The target, a bacterial DUF4440 domain-containing protein: MDDKGEIVELALAWAEAIVSNDAAAIGAFMADEWVIVGPDGATSRADFLALVASGDLAHDAMHGIGDARVETYGATALYTARMLNSGHFRGQAFTADEWTTDVFVRRGTRWHCVLSHVTGAT

The starting binder, a nanobody: EVQLVESGGGLVQPGRSLTLSCAASGFTVSDRDVGWYRQAPGKQRELVAAIVFALRLYADSVKGRFTISRDNAKNSIYLQMNSLRPEDTALYYCAAETALLSDSNDYWGQGTQVTVSS

Predicted starting complex, target first:
């Protein structure tokens, strides 16, 4: 399987982990320095996983709309997809429809996400 | 002392737009989960939109029509409401919630009324 195929499988597995709401499972895909960036700033790996661990943030569904774009540059890969997700924040139902780019870096034999960047789909 | 002061509500016709503002004092809006909630007469208060760290979350009923934003320089939170419908009629509250793993201090404004009617 080439690197692009591996990144697609990894991204799908990470979405499944997010919907499991298991902070350890989700974190296994993320480098220590991972952040998610949006129009309101950055959220660290620790802060994101704490939201999940506390139950404040829970996802019920997460899936891509249309085709994903995958580009590889040696040990770096970019995965871009339009992601529809839903869940609950402190018991209140939400949805989000976002363009997401995940940046993966291979260190040794494993790829880990070092950055996620999101913007709202219009 | 923490204060949240909403403004921008009013009476509008269906299909029109409004922008709600929420001025915060006593804390920095970028340090908290912030959001807009609404309560129609006889109904429970419900989430409209929230900013939780870098995540923007919307109720399904407003997705694509409403946009939450934050201006850190003005220490303010906004709700842009487009394509308003009669079912959007409610008292709209700005809220700031304590960061993760704390059960202290939910802060709420007094609310601003939005009425959508022909």
């Amino acid at each position: 399987m080439d690197d692009k195929g591996e990144i697609v499988e990894l991204a799908l597995a990470w979405a499944e982990a997010i919907v499991s709401n298991d902070a350890a499972a989700i974190g296994a895909f993320m480098a220590d320095e991972w952040v998610i960036v949006g129009p309101d700033g950055a959220t660290s790996r620790a802060d994101f996983l704490a939201l999940v661990a506390s139950g404040d943030l829970a996802h019920d569904a997460m899936h891509g709309i249309g085709d994903a774009r995958v580009e590889t540059y040696g040990a770096t890969a970019l995965y871009t997809a339009r992601m529809l997700n839903s869940g609950h924040f402190r018991g209140q139902a939400f949805t989000a429809d976002e363009w997401t780019t995940d940046v993966f870096v291979r260190r040794g034999t494993r790829w880990h996400c070092v950055l996620s960047h999101v913007t709202g789909a219009t | 002392e923490v204060q949240l002061v909403e403004s921008g509500g009013g009476l509008v016709q269906p299909g029109r737009s409004l922008t709600l503002s929420c001025a915060a004092s006593g804390f920095t809006v970028s340090d908290r989960d912030v959001g807009w909630y609404r309560q129609a007469p006889g109904k429970q208060r419900e989430l409209v939109a929230a900013i939780v760290f870098a995540l923007r979350l919307y109720a399904d009923s407003v997705k694509g029509r409403f946009t939450i934003s934050r201006d850190n320089a003005k220490n303010s939170i906004y709700l842009q409401m487009n394509s308003l419908r009669p079912e959007d009629t409610a008292l709209y509250y700005c809220a700031a919630e304590t960061a993760l793993l704390s059960d202290s201090n939910d802060y709420w404004g007094q609310g601003t009324q939005v009425t959508v009617s022909s």

The site combined a target helix bearing Asp47, Ala50 and Leu51, strands bearing Thr43, Phe89, Phe94 and Thr95, and loops bearing Asp40, Asp56 and Arg90. The nanobody met it mainly through CDR2, with help from CDR3 and the framework. Residues are numbered sequentially along each chain, not by an antibody scheme. All complexes were modelled, so every contact and outcome is a prediction rather than a measurement.

## Trial 1: Leu57

Glutamate was put in place of the binder's Leu57, a CDR2 residue that lay against target Phe89 and Phe94. The probable effect on binding was a large impairment. No reliable complex emerged, but a charged group would presumably be costly to bury against these aromatic rings.

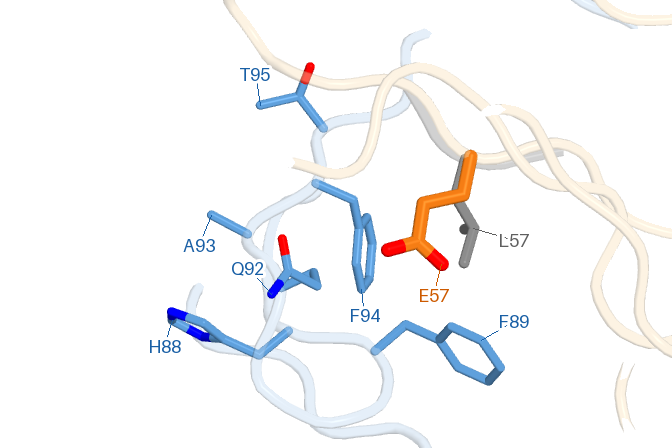
Glutamate (orange) in place of binder Leu57 (gray), laid onto the earlier pose, with target residues including Phe89 and Phe94 (blue). Dashes in these pictures mark polar contacts in a single prediction; the description keeps to bonds found in a majority of the models.

## Trial 2: Phe53 and Leu57

Histidine went in place of binder Phe53, which touched target Thr43, Asp47 and Leu51, and valine in place of binder Leu57, beside target Phe89 and Phe94. Against the running best, the pair was predicted to leave a far poorer binder. The variant could not be placed confidently. Either replacement may have thinned the nonpolar packing.

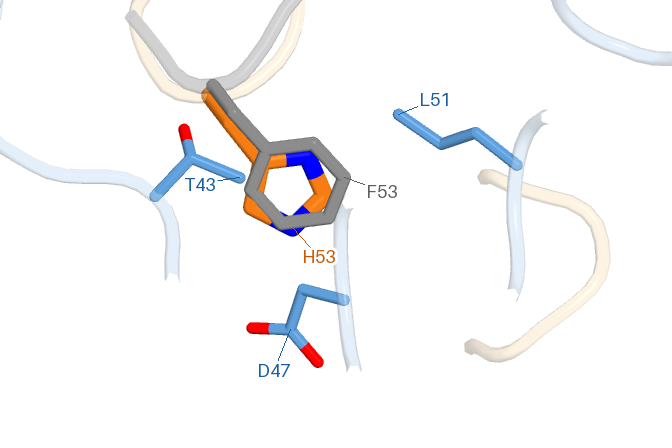
Histidine in place of binder Phe53, with target Thr43, Asp47 and Leu51.

## Trial 3: Ala54

CDR2 received tyrosine in place of Ala54, which touched target Ala42 and made a backbone hydrogen bond to target Thr43. With tyrosine there, predicted binding fell steeply. The binder's position became uncertain, perhaps because the ring needed more room than this close approach allowed.

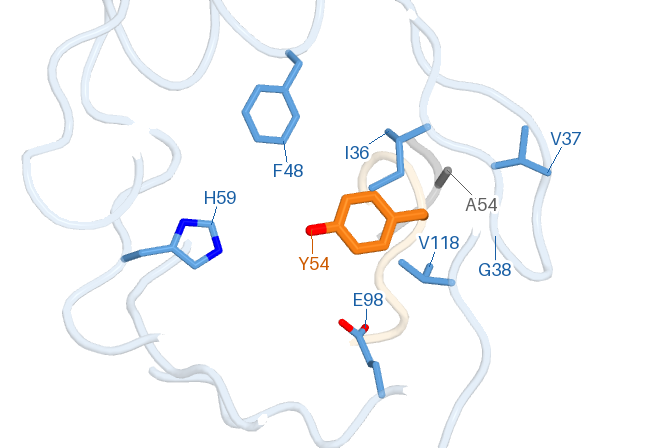
Tyrosine in place of binder Ala54, with target Ile36, Phe48 and Val118.

## Trial 4: Ala59 and Leu100

The binder took phenylalanine in place of Ala59, which grazed target Ala93, and glutamate in place of CDR3's Leu100, which rested on target Ala50 and Leu51. Once both were introduced, it was expected to be a much weaker binder. There was no dependable structure to inspect. Charge on a nonpolar patch was a plausible cause, though the added ring could also have mattered.

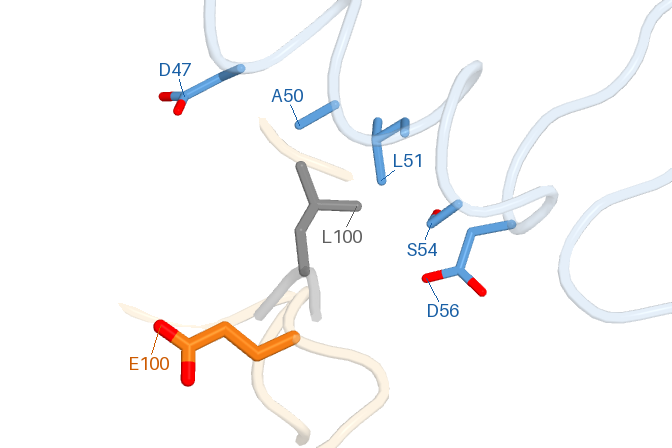
Glutamate in place of binder Leu100, with target Asp47, Ala50 and Leu51.

## Trial 5: Ala54

Lysine was tried in place of binder Ala54, next to target Ala42 and Thr43. A severe impairment was the probable result. Again no convincing complex formed. Lysine and tyrosine differ in chemistry but both far exceed alanine in size, suggesting a shortage of space.

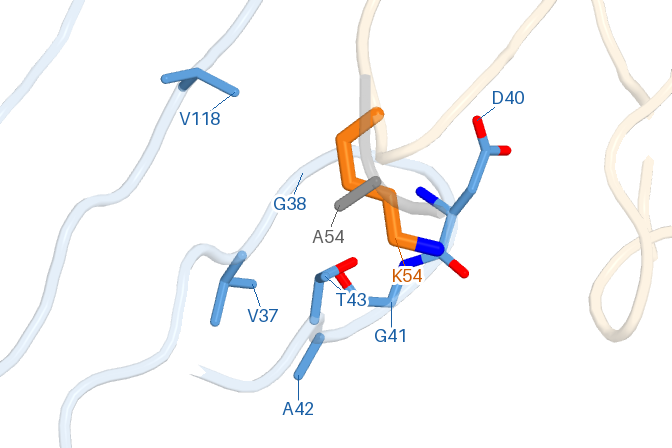
Lysine in place of binder Ala54, with target Asp40, Ala42 and Thr43.

## Trial 6: Asp33

CDR1 received tyrosine in place of Asp33, which only brushed target Phe89 and Arg90. The replacement was predicted to give a far better binder, and this variant became the running best. The ring packed against target Leu51, Phe89 and Arg90, while binder Glu97 stopped packing on that arginine but kept its salt bridge. Tyrosine probably filled a largely nonpolar gap that suited aspartate poorly.

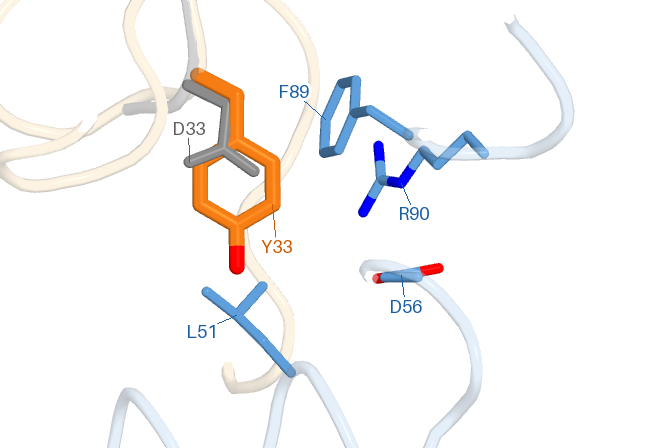
Tyrosine in place of binder Asp33, with target Leu51, Phe89 and Arg90.

## Trial 7: Leu57 and Leu100

Valine in place of binder Leu57, on target Phe89 and Phe94, was paired with glutamine in place of binder Leu100, on target Ala50 and Leu51. With both present, computed binding fell sharply. Valine still reached both rings and glutamine hydrogen-bonded to target Asp47, but the binder shifted, and its Leu47 lost a backbone hydrogen bond to target Gln92. One or both leucines may have helped to seat it.

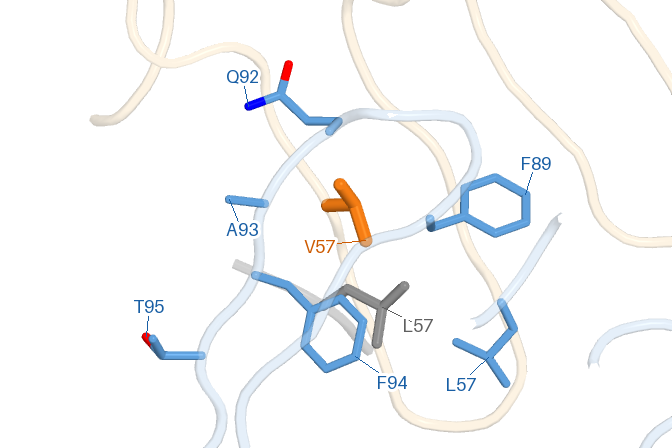
Valine in place of binder Leu57, with target Phe89, Gln92 and Phe94.

## Trial 8: Ile51

Tyrosine went in place of CDR2's Ile51, which leaned on target Asp40. Once it was introduced, the modelled binder became much weaker. Tyrosine kept that contact and added a hydrogen bond to the same aspartate, so the contacts did not explain the loss.

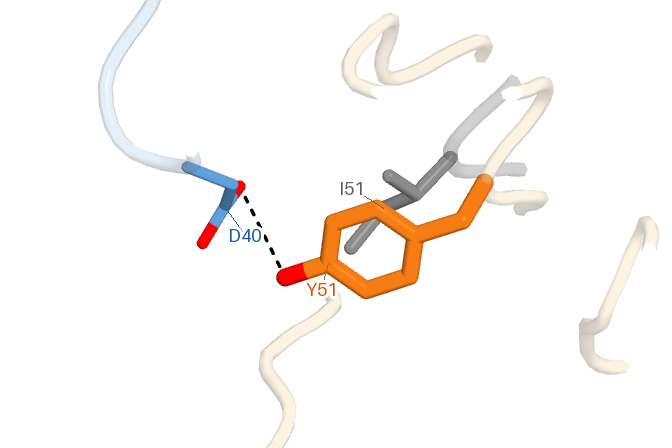
Tyrosine in place of binder Ile51, with target Asp40.

## Trial 9: Ala59

Glutamine was put in place of binder Ala59, which scarcely reached target Ala93 and Thr95. For binding, this was a probable wash, and alanine stayed. Glutamine made the same marginal contacts, suggesting a position at the rim of the interface.

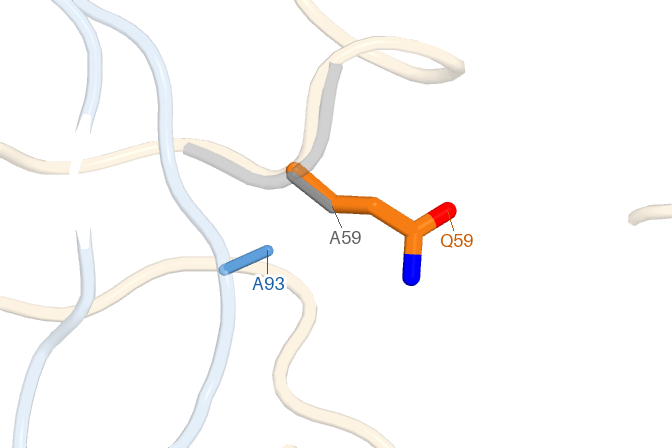
Glutamine in place of binder Ala59, with target Ala93.

## Trial 10: Tyr33 and Glu97

The binder took methionine in place of Tyr33, which spanned target Leu51, Phe89 and Arg90, and tryptophan in place of Glu97, that arginine's salt-bridge partner. Against the running best, the prediction was a poorer binder. Methionine touched only target Phe89. Tryptophan lay against target Phe89 and Arg90, but the arginine lost both the salt bridge and its hydrogen bond to the backbone of binder Thr98. The new packing apparently did not repay these losses.

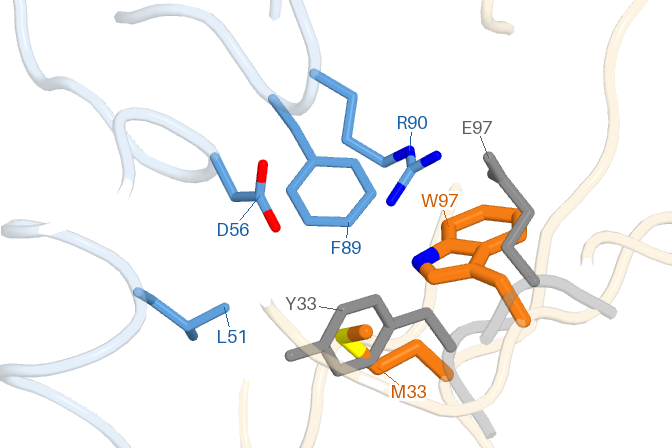
Methionine and tryptophan in place of binder Tyr33 and Glu97, with target Leu51, Phe89 and Arg90.

## Trial 11: Val52 and Leu55

CDR2 received tryptophan in place of Val52, which sat on target Leu51 and Phe89, and tyrosine in place of Leu55, which skimmed the target's Ile36, Phe48 and Leu57. With these rings present, predicted binding dropped greatly. No trustworthy arrangement was found, and crowding by either ring was a possible reason.

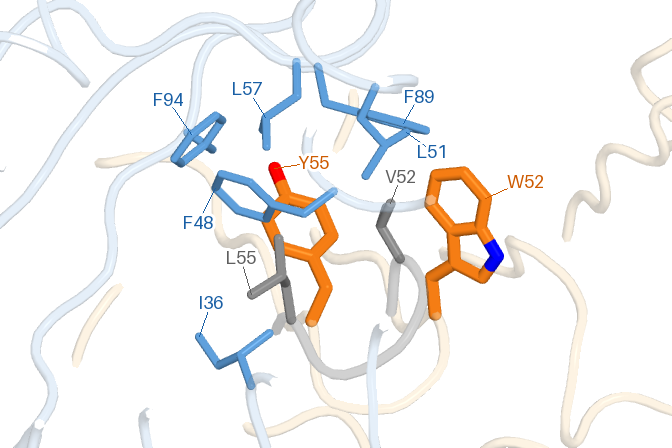
Tryptophan and tyrosine in place of binder Val52 and Leu55, laid onto the earlier pose, with target Phe48, Leu51 and Phe89.

## Trial 12: Leu101

Arginine went in place of CDR3's Leu101, which hardly met target Asp47. Once it was introduced, the binder was predicted to be tighter, and the replacement was carried forward. Arginine formed a salt bridge with that aspartate, which likely outweighed a lost contact between binder Lys63 and target Thr95.

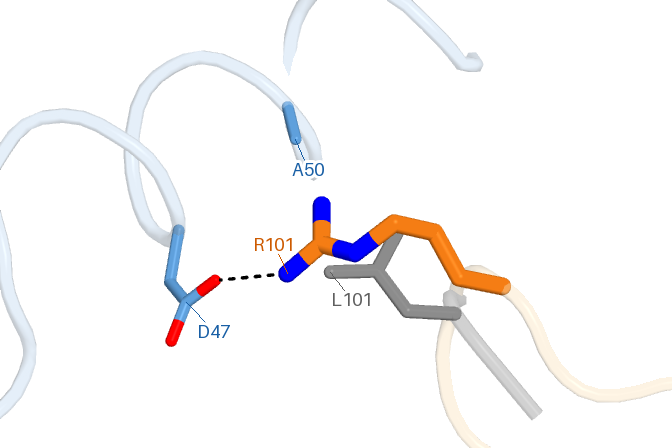
Arginine in place of binder Leu101, with target Asp47 and Ala50.

## Trial 13: Tyr33 and Leu100

Asparagine in place of binder Tyr33, on target Leu51, Phe89 and Arg90, accompanied phenylalanine in place of binder Leu100, on target Ala50 and Leu51. The probable outcome was a large impairment. Asparagine held no lasting contact, and phenylalanine merely grazed target Asp47. Lost packing at either position could have been responsible.

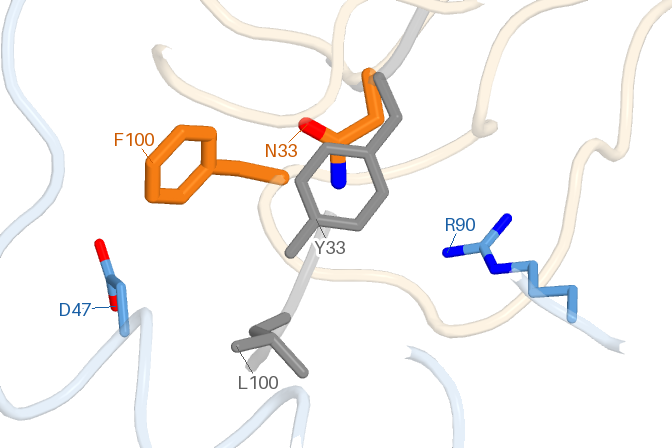
Asparagine and phenylalanine in place of binder Tyr33 and Leu100, with the old binder laid onto the new pose beside target Asp47 and Arg90.

## Trial 14: Tyr58

Tryptophan was tried in place of CDR2's Tyr58, whose backbone hydrogen-bonded to that of target Thr95. It was predicted to leave a poorer binder than the running best. The bond survived, and the contacts offered no explanation.

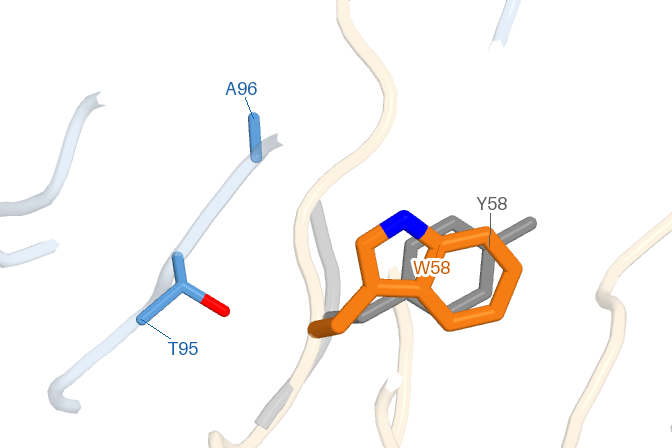
Tryptophan in place of binder Tyr58, with target Thr95 and Ala96.

## Trial 15: Ala54 and Leu100

The binder took histidine in place of Ala54, beside target Ala42 and Thr43, and asparagine in place of Leu100, on target Ala50 and Leu51. With both in place, computed binding fell a long way. Histidine touched target Ile36, Thr43 and Phe48 and added a hydrogen bond to the threonine, whereas asparagine found no stable partner. The missing leucine, the bulkier histidine or both may have been the cause.

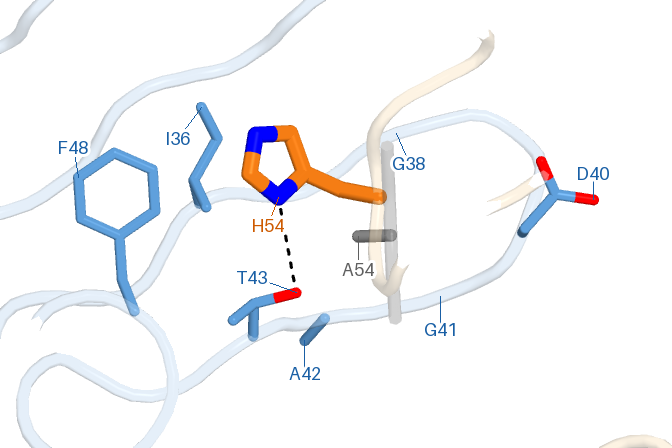
Histidine in place of binder Ala54, with target Ile36, Thr43 and Phe48.

## Trial 16: Tyr58 and Thr98

Phenylalanine went in place of binder Tyr58 and proline in place of binder Thr98, whose backbones hydrogen-bonded to target Thr95 and Arg90, respectively. Once both were introduced, the modelled binder became tighter, and both were kept. Those bonds persisted, phenylalanine gained a further backbone hydrogen bond to target Thr95, and binder Tyr33 now hydrogen-bonded to target Asp56. Proline may have stiffened CDR3 in a useful shape, but neither replacement was tested alone.

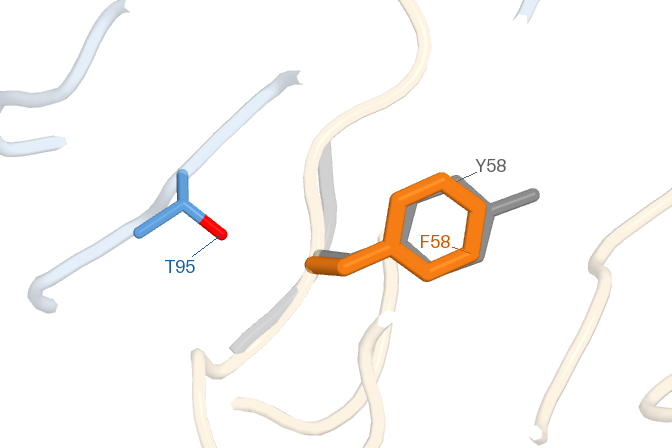
Phenylalanine in place of binder Tyr58, with target Thr95.

## Trial 17: Tyr33 and Phe58

Asparagine was put in place of binder Tyr33, which touched target Leu51, Asp56, Phe89 and Arg90, and tyrosine in place of binder Phe58, bonded to target Thr95. A probable impairment followed. Asparagine reached only target Phe89, and the extra bond to target Thr95 disappeared. Either loss could have contributed.

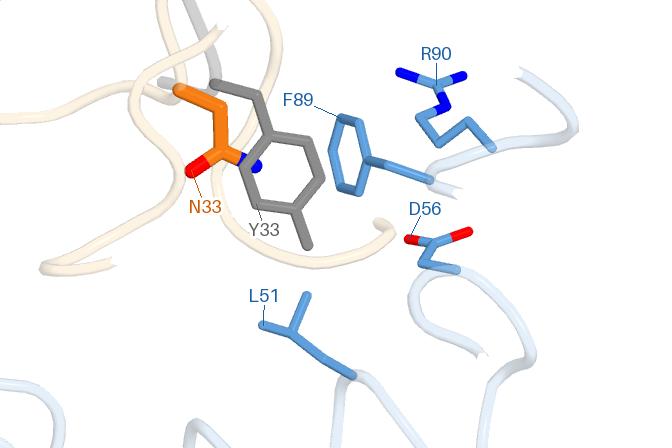
Asparagine in place of binder Tyr33, with target Leu51, Asp56, Phe89 and Arg90.

## Trial 18: Tyr33 and Ile51

Valines went in place of binder Tyr33, amid target Leu51, Asp56, Phe89 and Arg90, and binder Ile51, on target Asp40. Against the running best, predicted binding was about unchanged, and neither was kept. Binder Val33 touched only target Phe89 and Val51 barely reached target Asp40, but binder Ala99 gained a backbone hydrogen bond to target Arg90, and binder Arg101 met target Asp56. These CDR3 contacts may have made up for the missing ring.

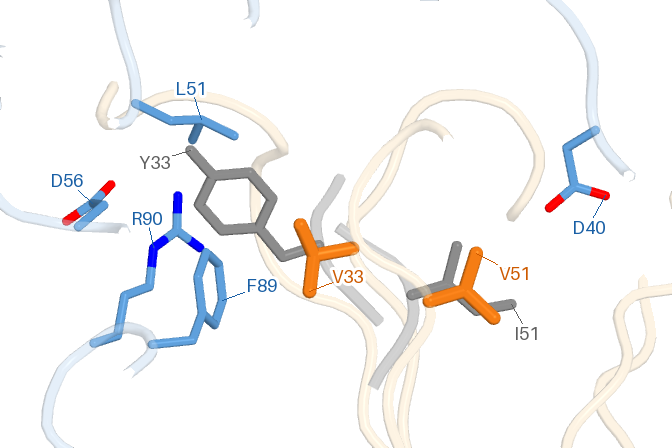
Valines in place of binder Tyr33 and Ile51, with target Asp40, Leu51 and Phe89.

## Trial 19: Ala99

CDR3 received leucine in place of Ala99, which lightly touched target Arg90. With leucine there, computed binding stayed roughly level, and alanine was retained. A backbone hydrogen bond to target Arg90 appeared, but binder Tyr33 lost its hydrogen bond to target Asp56, and packing on target Asp40 and Ala50 lapsed. Gains and losses seemingly cancelled.

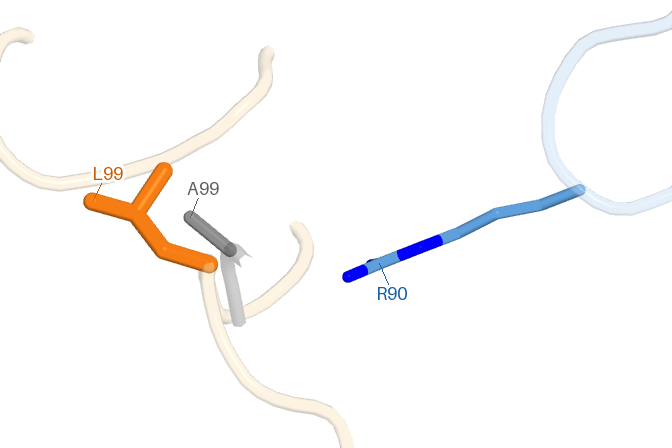
Leucine in place of binder Ala99, with target Arg90.

## What the predictions favored

The best design overall came from trial 16 and was predicted to bind far better than the start, with a confidently modelled interface. It carried tyrosine in place of Asp33, phenylalanine in place of Tyr58, proline in place of Thr98 and arginine in place of Leu101.

Its sequence: EVQLVESGGGLVQPGRSLTLSCAASGFTVSDRYVGWYRQAPGKQRELVAAIVFALRLFADSVKGRFTISRDNAKNSIYLQMNSLRPEDTALYYCAAEPALRSDSNDYWGQGTQVTVSS

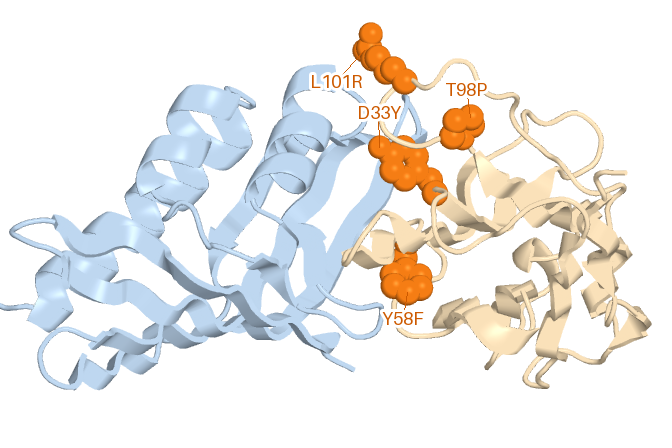
The final complex, with the target pale blue, the binder pale orange and side chains that differ from the start as orange spheres.

The predictions favored nonpolar cover for target Leu51, Phe89 and Phe94, supplied by binder Val52, Phe53, Leu57 and Leu100, although only Leu57 among these was varied alone. Tyrosine at binder position 33 extended that cover and gave the largest predicted gain, while valine there held level in combination with Val51. Around this core, they favored binder Arg101 opposite target Asp47, and binder Phe58 and Pro98 as a pair, with backbone hydrogen bonds to target Thr95 and Arg90. Binder Arg56, never varied, kept a salt bridge to target Asp40.

On the binder, the predictions disfavored negative charge at positions 33 and 57, bulky side chains in place of Ala54, tyrosine at 51 and tryptophan at 58. They also went against every combination that removed Leu100, put asparagine at 33, or set large rings at 52 and 55. Added hydrogen bonds alone were an unreliable guide: the favored binder paired snug nonpolar packing with complementary charge beside it.